Client: The target is a helicase from Eubacteriales, possibly just one domain of it. Its sequence is: MRGIVIDPGAKPELYRLPDTLQELQRFMGGYAQRCPIDNKFAALFYLPQAGQSLPTRHYNGRWFYGRLCLVGWRNARMTDLPMPLAEELLQKFTPVEVTP

Client: The binder is an 84-residue miniprotein, which starts as: QSFLASIKDESDREDALRIIRRIEEKNGVKIDPYANKEEVKEQLLRLFPSGEEALGVESIDYSAARAEDGIDPDDIAFLFYFAN

The two are predicted to dock like this:
């Protein structure tokens, strides 16, 4: 499944992600939750238990920590991330946030 | 340039075609994906006058065990995403 991985201190990268939530959580290293983003055809997955240890990105007024994944989202299910949206999101998340 | 050719990524193109073919099957119509974006958008608006509005609506049909009975609004919105 086409998506984006964003690690703390790293640039976002296109990545072939697992297409089940269970496997995606294993890839991310824990229980993952979905945060909606401005475009309905994508979703941000994050680790709520990452706490405030390794800041990754600021988005929509909040800080996210640990490994982040952006995936396609349609019909309330994970899908391939549409390529025009992937290009937009790669650019949007390229700046590494300094600190909360 | 044709609607289909404007979708540069092969996976996105295949996904859009699959949705178009399902619309044709369910509605008994033909949609020419090789027409330009404006023509394809007009064809879609004739079938789904409010279909573009779904672009602004959160995906809510996670309980759609009956998706086979219709075309999901998110799939219609996906075509408008590329036609706009």
């Amino acid at each position: 499944m086409r998506g984006i991985v964003i690690d703390p201190g790293a640039k976002p990268e296109l990545y072939r992600l697992p297409d089940t939530l269970q496997e995606l959580q294993r890839f991310m290293g824990g229980y993952a939750q979905r945060c909606p983003i401005d475009n309905k055809f994508a979703a941000l997955f994050y680790l709520p238990q990452a706490g405030q240890s390794l800041p990754t990105r600021h988005y929509n007024g909040r800080w996210f920590y640990g490994r982040l994944c952006l995936v396609g989202w349609r019909n309330a299910r994970m899908t391939d991330l549409p390529m025009p949206l992937a290009e937009e999101l790669l650019q949007k998340f390229t700046p590494v946030e300094v600190t909360p | 340039q044709s609607f289909l050719a404007s979708i540069k990524d092969e996976s996105d193109r295949e996904d859009a075609l699959r949705i178009i073919r399902r619309i044709e099957e369910k509605n008994g119509v033909k949609i020419d994906p090789y027409a330009n974006k404006e023509e394809v958008k007009e064809q879609l608006l004739r079938l789904f006058p409010s279909g573009e509005e779904a672009l602004g609506v959160e995906s809510i049909d996670y309980s759609a065990a009956r998706a086979e009975d219709g075309i999901d609004p998110d799939d219609i919105a996906f075509l408008f995403y590329f036609a706009n």

Client: What does the site on the target look like?

Consultant: It is largely basic, with greasy patches. Arg2, Arg34, Trp73, Arg74 and Arg77 lie in strands, and Met83, Pro84 and Leu85 in a helix. Loops supply Asn39, Lys40, Phe41, Asn75, Ala76, Asp80 and Pro82. The starting binder faces the charges with Asp9, Asp12, Asp15, Asp74 and Asp75, and the greasy patches mainly with Leu55, Phe78, Tyr81 and Phe82. All of this is computed, not measured: each effect I report rests on how a structure prediction model rates the interface. Whether any of these designs really binds is unknown.

Client: Take the first design: glycine in place of Leu55 and phenylalanine in place of Tyr81. What did the old residues do?

Consultant: Both sit on binder helices and pack on the target's Phe41; Tyr81 also hydrogen-bonds to the backbone of Leu85. With both changes, the design is far less likely to bind, by the model, so the parent stays as it was. The model settles on no reliable placement, leaving no new contacts to compare. Glycine has no side chain to cover Phe41, which probably contributes.

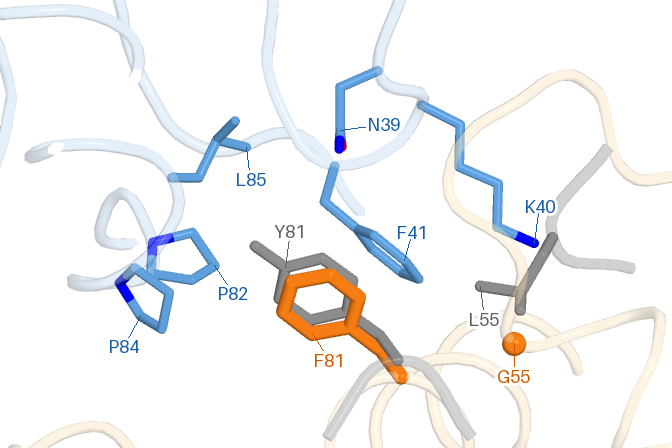
Glycine in place of Leu55 and phenylalanine in place of Tyr81, near the target's Asn39, Lys40, Phe41, Pro82, Pro84 and Leu85; old side chains are gray, new ones orange and target residues blue. Throughout, dashed lines are the polar contacts of just the one model drawn; the discussion ignores those that don't recur across predictions.

Client: Next, serine in place of Asp72 and lysine in place of Tyr81?

Consultant: Asp72, in a loop, packs on the target's Asn75; Tyr81 has the contacts just described. This pair brings a large predicted loss, and the parent is kept. Again the model offers no dependable pose. Lysine gives up an aromatic ring beside Phe41 and adds positive charge to a basic site, a likely handicap.

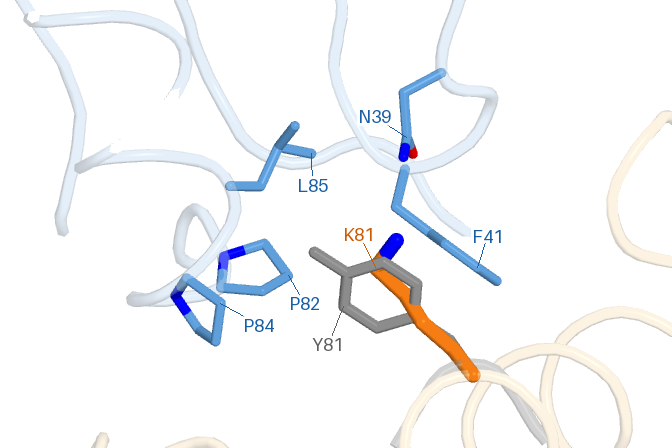
Lysine in place of Tyr81, laid onto the parent's pose, near the target's Asn39, Phe41, Pro82, Pro84 and Leu85.

Client: What about glutamate in place of Asp9, with isoleucine in place of Ala54?

Consultant: Asp9 forms a salt bridge with the target's Arg2 and packs on Met83, while Ala54 uses its backbone to hydrogen-bond to Lys40. The two changes are expected to reduce affinity sharply, so neither is carried forward. Glu9 still packs on Arg2 and Met83, but the salt bridge is gone. Ile54 keeps its backbone bond, Ser11 gains a hydrogen bond to Arg2, and Phe78 loses Pro82. Glutamate has the same charge but is longer, and that length may suit this spot less well.

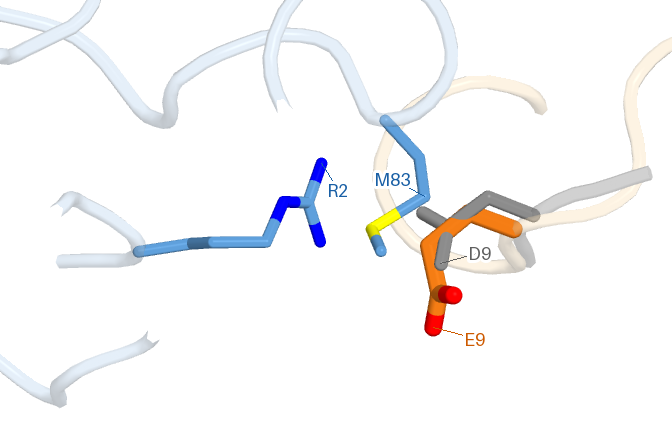
Glutamate in place of Asp9, near the target's Arg2 and Met83.

Client: Now leucine in place of Asp72 and glutamate in place of Ala77.

Consultant: Asp72 packs on Asn75, and Ala77, on the last helix, only grazes Phe41. The model puts this design far below the parent, which remains unchanged. Yet Leu72 still packs on Asn75, and Glu77 gains a salt bridge with the target's Lys40. The contacts don't explain the loss.

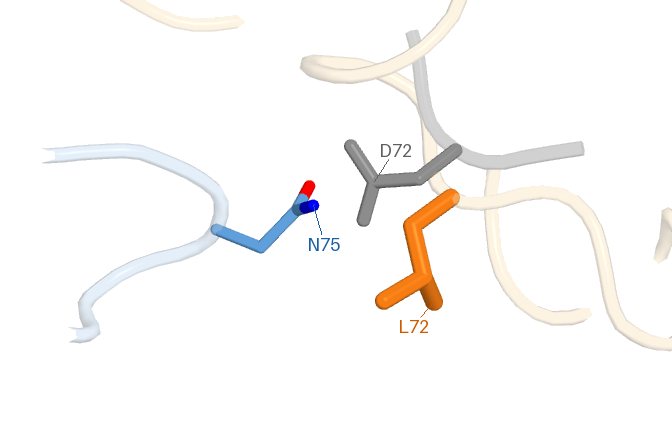
Leucine in place of Asp72, near the target's Asn75.

Client: And serine in place of Asp12, with arginine in place of both Ser59 and Asp61?

Consultant: Asp12 forms a salt bridge with Arg2, packs on Pro82 and hydrogen-bonds to the backbone of Met83. Ser59 hydrogen-bonds to the backbone of Asn75 and Ala76; Asp61 makes only slight contact with Ala76. Together the changes give a large predicted loss, and the parent stands. Ser12 keeps a faint touch on Pro82, Arg59 has little more on Lys40, and Arg61 has no lasting contact. Asp9 gains some contacts, but Asp72 and Asp74 lose their packing. Removing acids and adding arginines probably works against a basic surface.

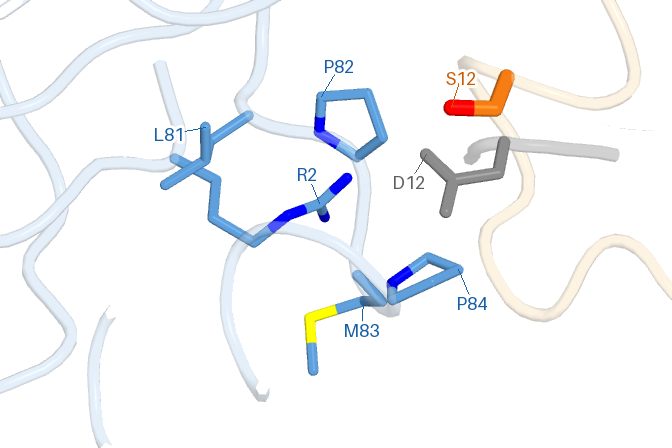
Serine in place of Asp12, near the target's Arg2, Leu81, Pro82, Met83 and Pro84.

Client: Then histidine in place of Asp72 and methionine in place of Ala77?

Consultant: The old residues are the ones that pack on Asn75 and graze Phe41. This version is much less likely to bind, by the model, and is set aside. His72 still packs on Asn75, and Met77 makes only light contact with Lys40 and Phe41. Leu55 no longer packs on Phe41, which may be part of the cost.

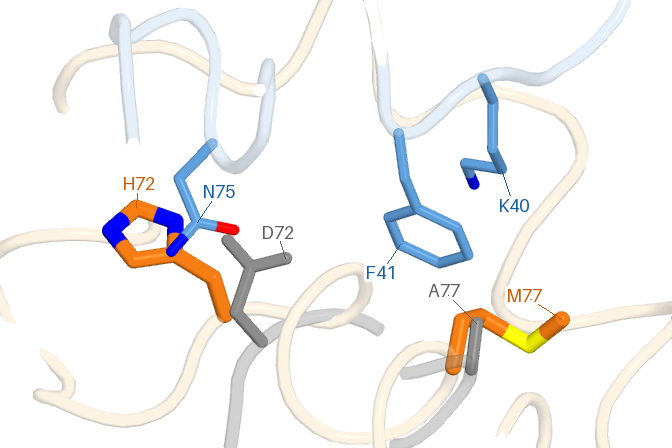
Histidine in place of Asp72 and methionine in place of Ala77, near the target's Lys40, Phe41 and Asn75.

Client: Suppose tyrosine replaces Ile19, glutamine replaces Ala77 and histidine replaces Phe78.

Consultant: Ile19 and Ala77 lie at the edge, lightly touching Arg74 and Phe41 respectively. Phe78 is central, packing on Phe41, Arg74 and Pro82. The predicted loss is large, the parent is retained, and no trustworthy pose emerges. Histidine is smaller and more polar than phenylalanine, so it is probably a poorer partner for this greasy patch.

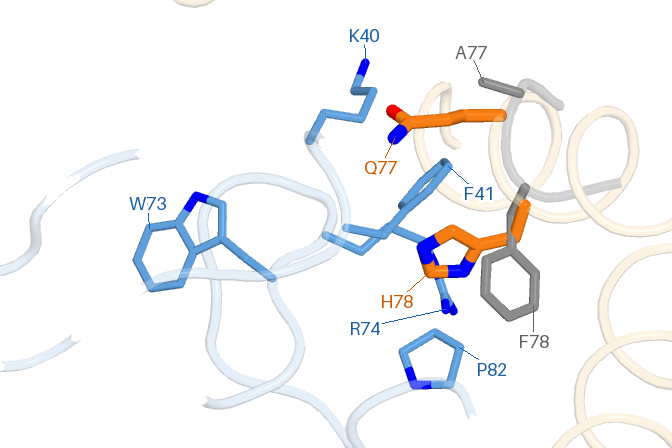
Glutamine in place of Ala77 and histidine in place of Phe78, laid onto the parent's pose, near the target's Lys40, Phe41, Trp73, Arg74 and Pro82.

Client: What follows from valine in place of Ile19, glycine in place of Asp69 and proline in place of Asp72?

Consultant: Ile19 brushes Arg74, Asp69 has no lasting target contact, and Asp72 packs on Asn75. Here the model predicts a gain, so Val19, Gly69 and Pro72 all enter the parent. The listed contacts are unchanged: Val19 still brushes Arg74 and Pro72 still packs on Asn75. Proline restricts the backbone, so a stiffer loop might help, but the three changes can't be separated.

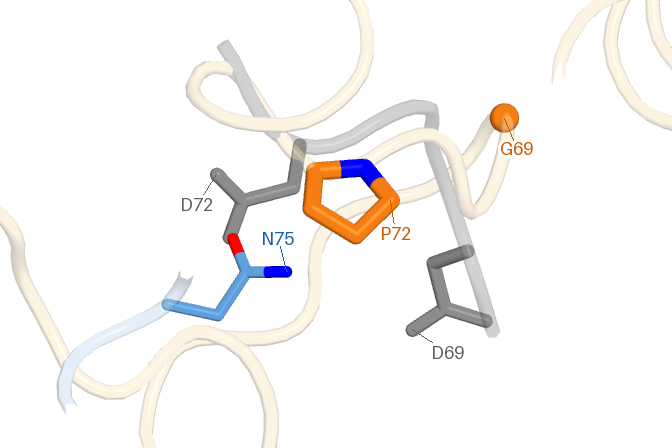
Glycine in place of Asp69 and proline in place of Asp72, near the target's Asn75.

Client: From that parent, glycine in place of Ala54 and tryptophan in place of Phe82?

Consultant: Ala54 contributes its backbone bond to Lys40, and Phe82, on the last helix, packs on Pro84. The pair is expected to enhance affinity, and both changes are carried forward. Gly54 keeps the backbone bond, while Trp82 packs on Pro82 as well as Pro84. Tryptophan's larger aromatic surface is a plausible reason, though glycine's share is unknown.

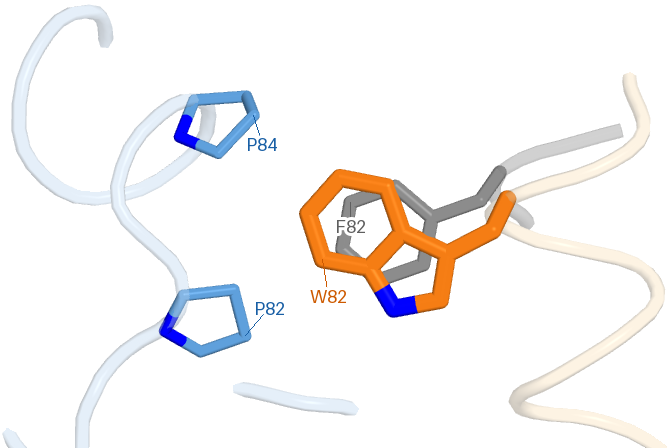
Tryptophan in place of Phe82, near the target's Pro82 and Pro84.

Client: How about leucine in place of Gly54 and tyrosine in place of Phe78?

Consultant: Gly54 has that same backbone bond, and Phe78 packs on Phe41, Arg74 and Pro82. The prediction hardly moves, so the parent is kept. Leu54 preserves the bond to Lys40; Tyr78 holds Phe41 and Arg74 but drops Pro82. Tyrosine remains aromatic, which may be why the change is tolerated here.

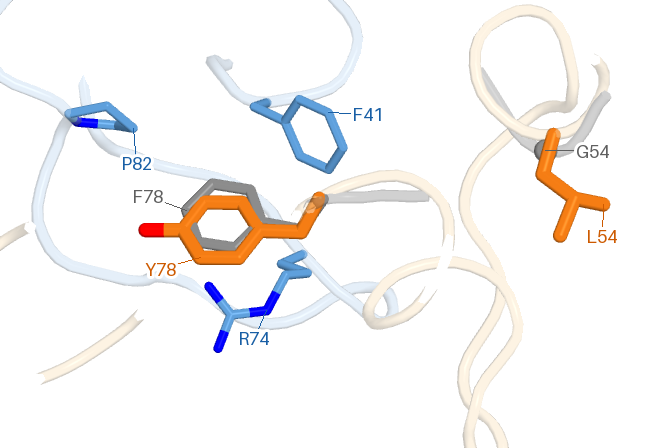
Leucine in place of Gly54 and tyrosine in place of Phe78, near the target's Phe41, Arg74 and Pro82.

Client: Next come phenylalanine in place of Leu55, methionine in place of Val57 and threonine in place of Asp74.

Consultant: Leu55 packs on Phe41, and Val57 hydrogen-bonds to Lys40 through its backbone. Asp74 does more: a salt bridge with Lys40, packing on Arg74 and Asn75, and a hydrogen bond to Asn75's backbone. The model marks this design down heavily, and the parent is untouched. Phe55 and Met57 lose their contacts, and Thr74 keeps only hydrogen bonds to Asn75. Gly54 and Ser59 lose their bonds too, despite a new salt bridge from Glu52 to Lys40 and packing of Tyr62 on Ala76. Threonine has no charge to offer Lys40, a probable part of the loss.

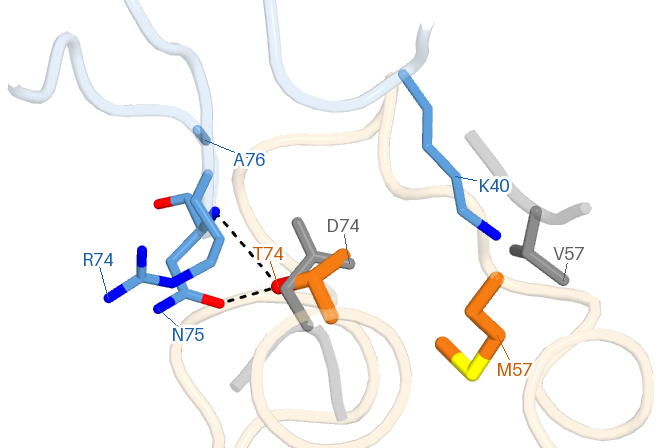
Methionine in place of Val57 and threonine in place of Asp74, near the target's Lys40, Arg74, Asn75 and Ala76.

Client: And leucine in place of Asp15 with tyrosine in place of Asp74?

Consultant: Asp15, on the first helix, forms a salt bridge with the target's Arg74; Asp74 has the role just described. A large drop in affinity is expected, and the parent carries on. The model finds no convincing pose. Both changes remove a negative charge facing basic residues, which likely hurts.

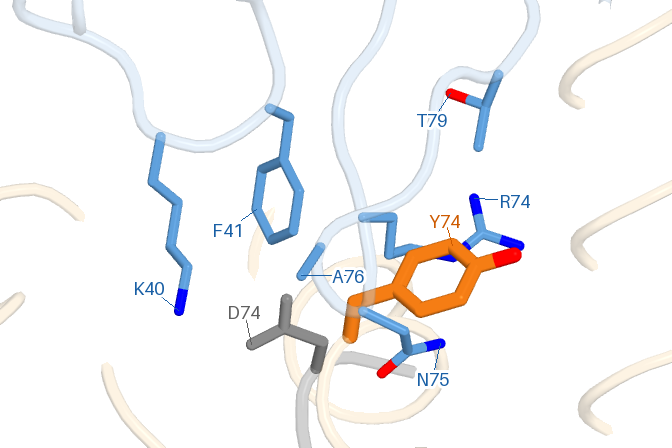
Tyrosine in place of Asp74, laid onto the parent's pose, near the target's Lys40, Phe41, Arg74, Asn75, Ala76 and Thr79.

Client: Does it matter if the charge stays: glutamate in place of Asp74, with tyrosine in place of Phe78?

Consultant: The old pair anchors Lys40, Arg74 and Asn75 on one side and Phe41, Arg74 and Pro82 on the other. The result is a plain predicted loss, short of the largest ones, and the parent stays. Glu74 keeps the salt bridge with Lys40 and the bond to Asn75's backbone, but not the packing on Arg74. Tyr78 again misses Pro82. Ser59 loses its bonds, and Asp61 loses a salt bridge with Arg77 that the parent has. Glutamate's extra length may fit less well, though the pair isn't separated.

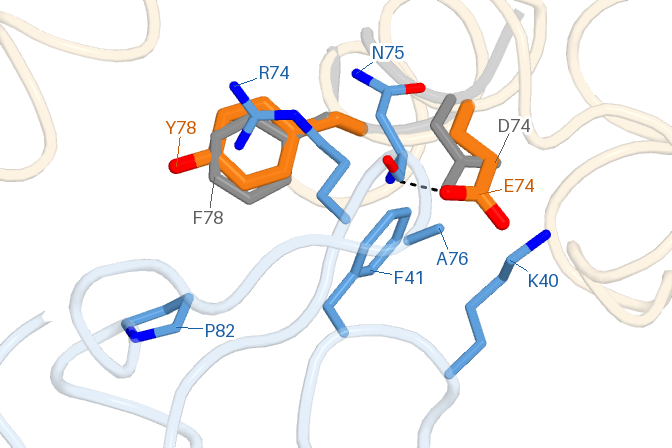
Glutamate in place of Asp74 and tyrosine in place of Phe78, near the target's Lys40, Phe41, Arg74, Asn75, Ala76 and Pro82.

Client: Consider serine in place of Asp9, lysine in place of Pro72 and glycine in place of Asp75.

Consultant: Asp9 pairs with Arg2 and packs on Met83, Pro72 packs on Asn75, and Asp75 forms a salt bridge with Arg74 and a hydrogen bond to Asn75. Binding becomes far less likely, by the model, and the parent holds. No pose is reliable enough to read. Losing two acids and adding a lysine probably suits this basic site badly.

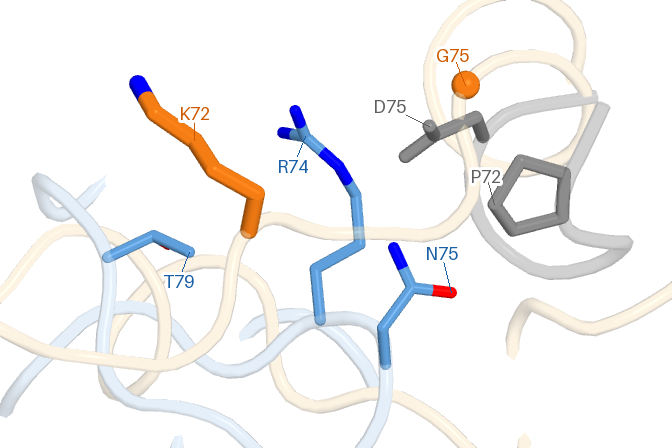
Lysine in place of Pro72 and glycine in place of Asp75, laid onto the parent's pose, near the target's Arg74, Asn75 and Thr79.

Client: What if two starting residues return: aspartate in place of Pro72 and phenylalanine in place of Trp82?

Consultant: Pro72 packs on Asn75, and Trp82 on Pro82 and Pro84. Reverting both produces a large predicted loss, so the parent keeps its proline and tryptophan. Asp72 still packs on Asn75, but Phe82 reaches only Pro84. The smaller ring likely costs something, though the proline's part can't be told apart.

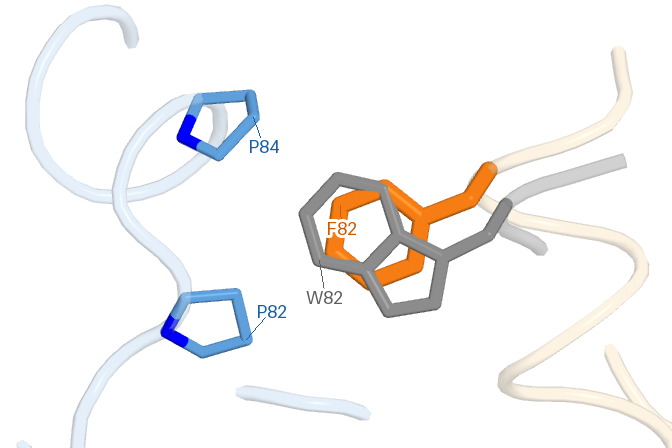
Phenylalanine in place of Trp82, near the target's Pro82 and Pro84.

Client: Now tryptophan in place of Gly54, glutamine in place of Asp74 and valine in place of Trp82.

Consultant: These positions supply the backbone bond to Lys40, the Asp74 salt bridge with its neighbouring contacts, and the packing on Pro82 and Pro84. Affinity is expected to fall steeply, and the parent remains. Trp54 keeps its bond, and Gln74 keeps everything but the salt bridge. Val82 scarcely meets Pro82. Ser11 gains a bond to Asp80 and Leu55 a backbone bond to Lys40, but Ser59's bonds and Asp61's salt bridge disappear. The lost charge at 74 and lost aromatic surface at 82 are both plausible causes.

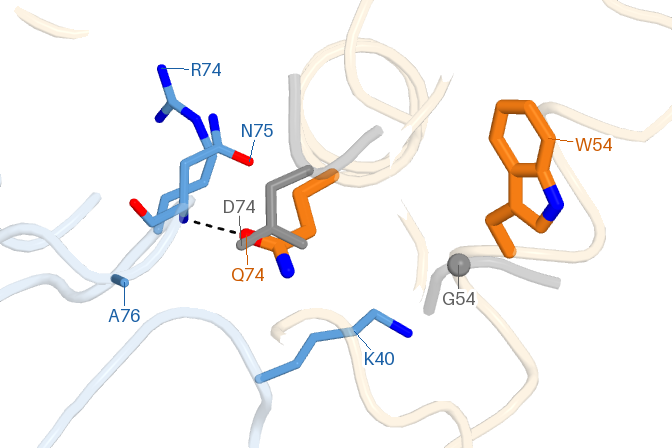
Tryptophan in place of Gly54 and glutamine in place of Asp74, near the target's Lys40, Arg74, Asn75 and Ala76.

Client: And histidine in place of Ile60, glutamine in place of Asp61 and leucine in place of Asp74?

Consultant: Ile60 lightly touches Asn75 and Ala76, Asp61 forms a salt bridge with Arg77, and Asp74 plays its usual part. The model again predicts a large loss, and the parent is unchanged. His60 and Gln61 have no lasting contact, and Leu74 merely packs on Lys40 and Arg74. Ser11 bonds to Asp80 and Ala77 packs on Phe41, but the backbone bonds of Gly54 and Val57 to Lys40 vanish, as does Ser59's bond to Asn75. Two lost acids on a basic surface are a likely cause.

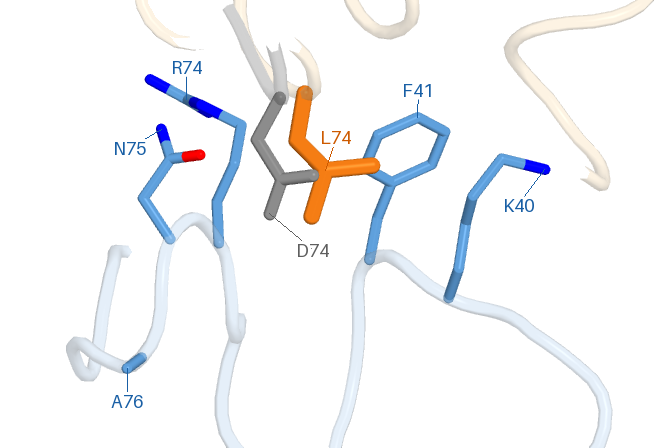
Leucine in place of Asp74, near the target's Lys40, Phe41, Arg74, Asn75 and Ala76.

Client: Which design ends up best?

Consultant: The parent with Val19, Gly69, Pro72, Gly54 and Trp82, which the model rates above the starting design. Its sequence is: QSFLASIKDESDREDALRVIRRIEEKNGVKIDPYANKEEVKEQLLRLFPSGEEGLGVESIDYSAARAEGGIPPDDIAFLFYWAN

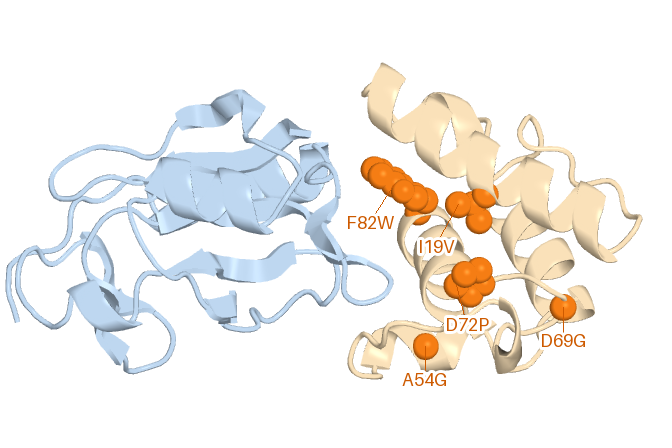
The whole final complex, with the target in pale blue, the binder in pale orange and the side chains that differ from the start as orange spheres.

Client: So what does this target want from a binder?

Consultant: The predictions favor short acids facing the basic residues: Asp9 and Asp12 for Arg2, Asp15 and Asp75 for Arg74, Asp61 for Arg77, and Asp74 for Lys40. Position 74 is the best tested. Threonine, tyrosine, glutamine and leucine there all come with large predicted losses, and glutamate with a smaller one, though always alongside other changes.

The greasy patches call for Leu55, an aromatic at 78 and Tyr81 around Phe41, plus tryptophan at 82 over Pro82 and Pro84. Tyrosine at 78 is tolerated in one pairing but not in another. At 72, proline is favored, though a residue can pack on Asn75 there and still belong to a poor design. Position 54 works through its backbone, so its side chain seems less critical: glycine and leucine both appear in well-rated designs.

What to avoid is added positive charge, uncharged stand-ins for the acids, and small or polar residues where the greasy contacts sit. Since every design combines changes, these are leanings rather than proven rules for single positions.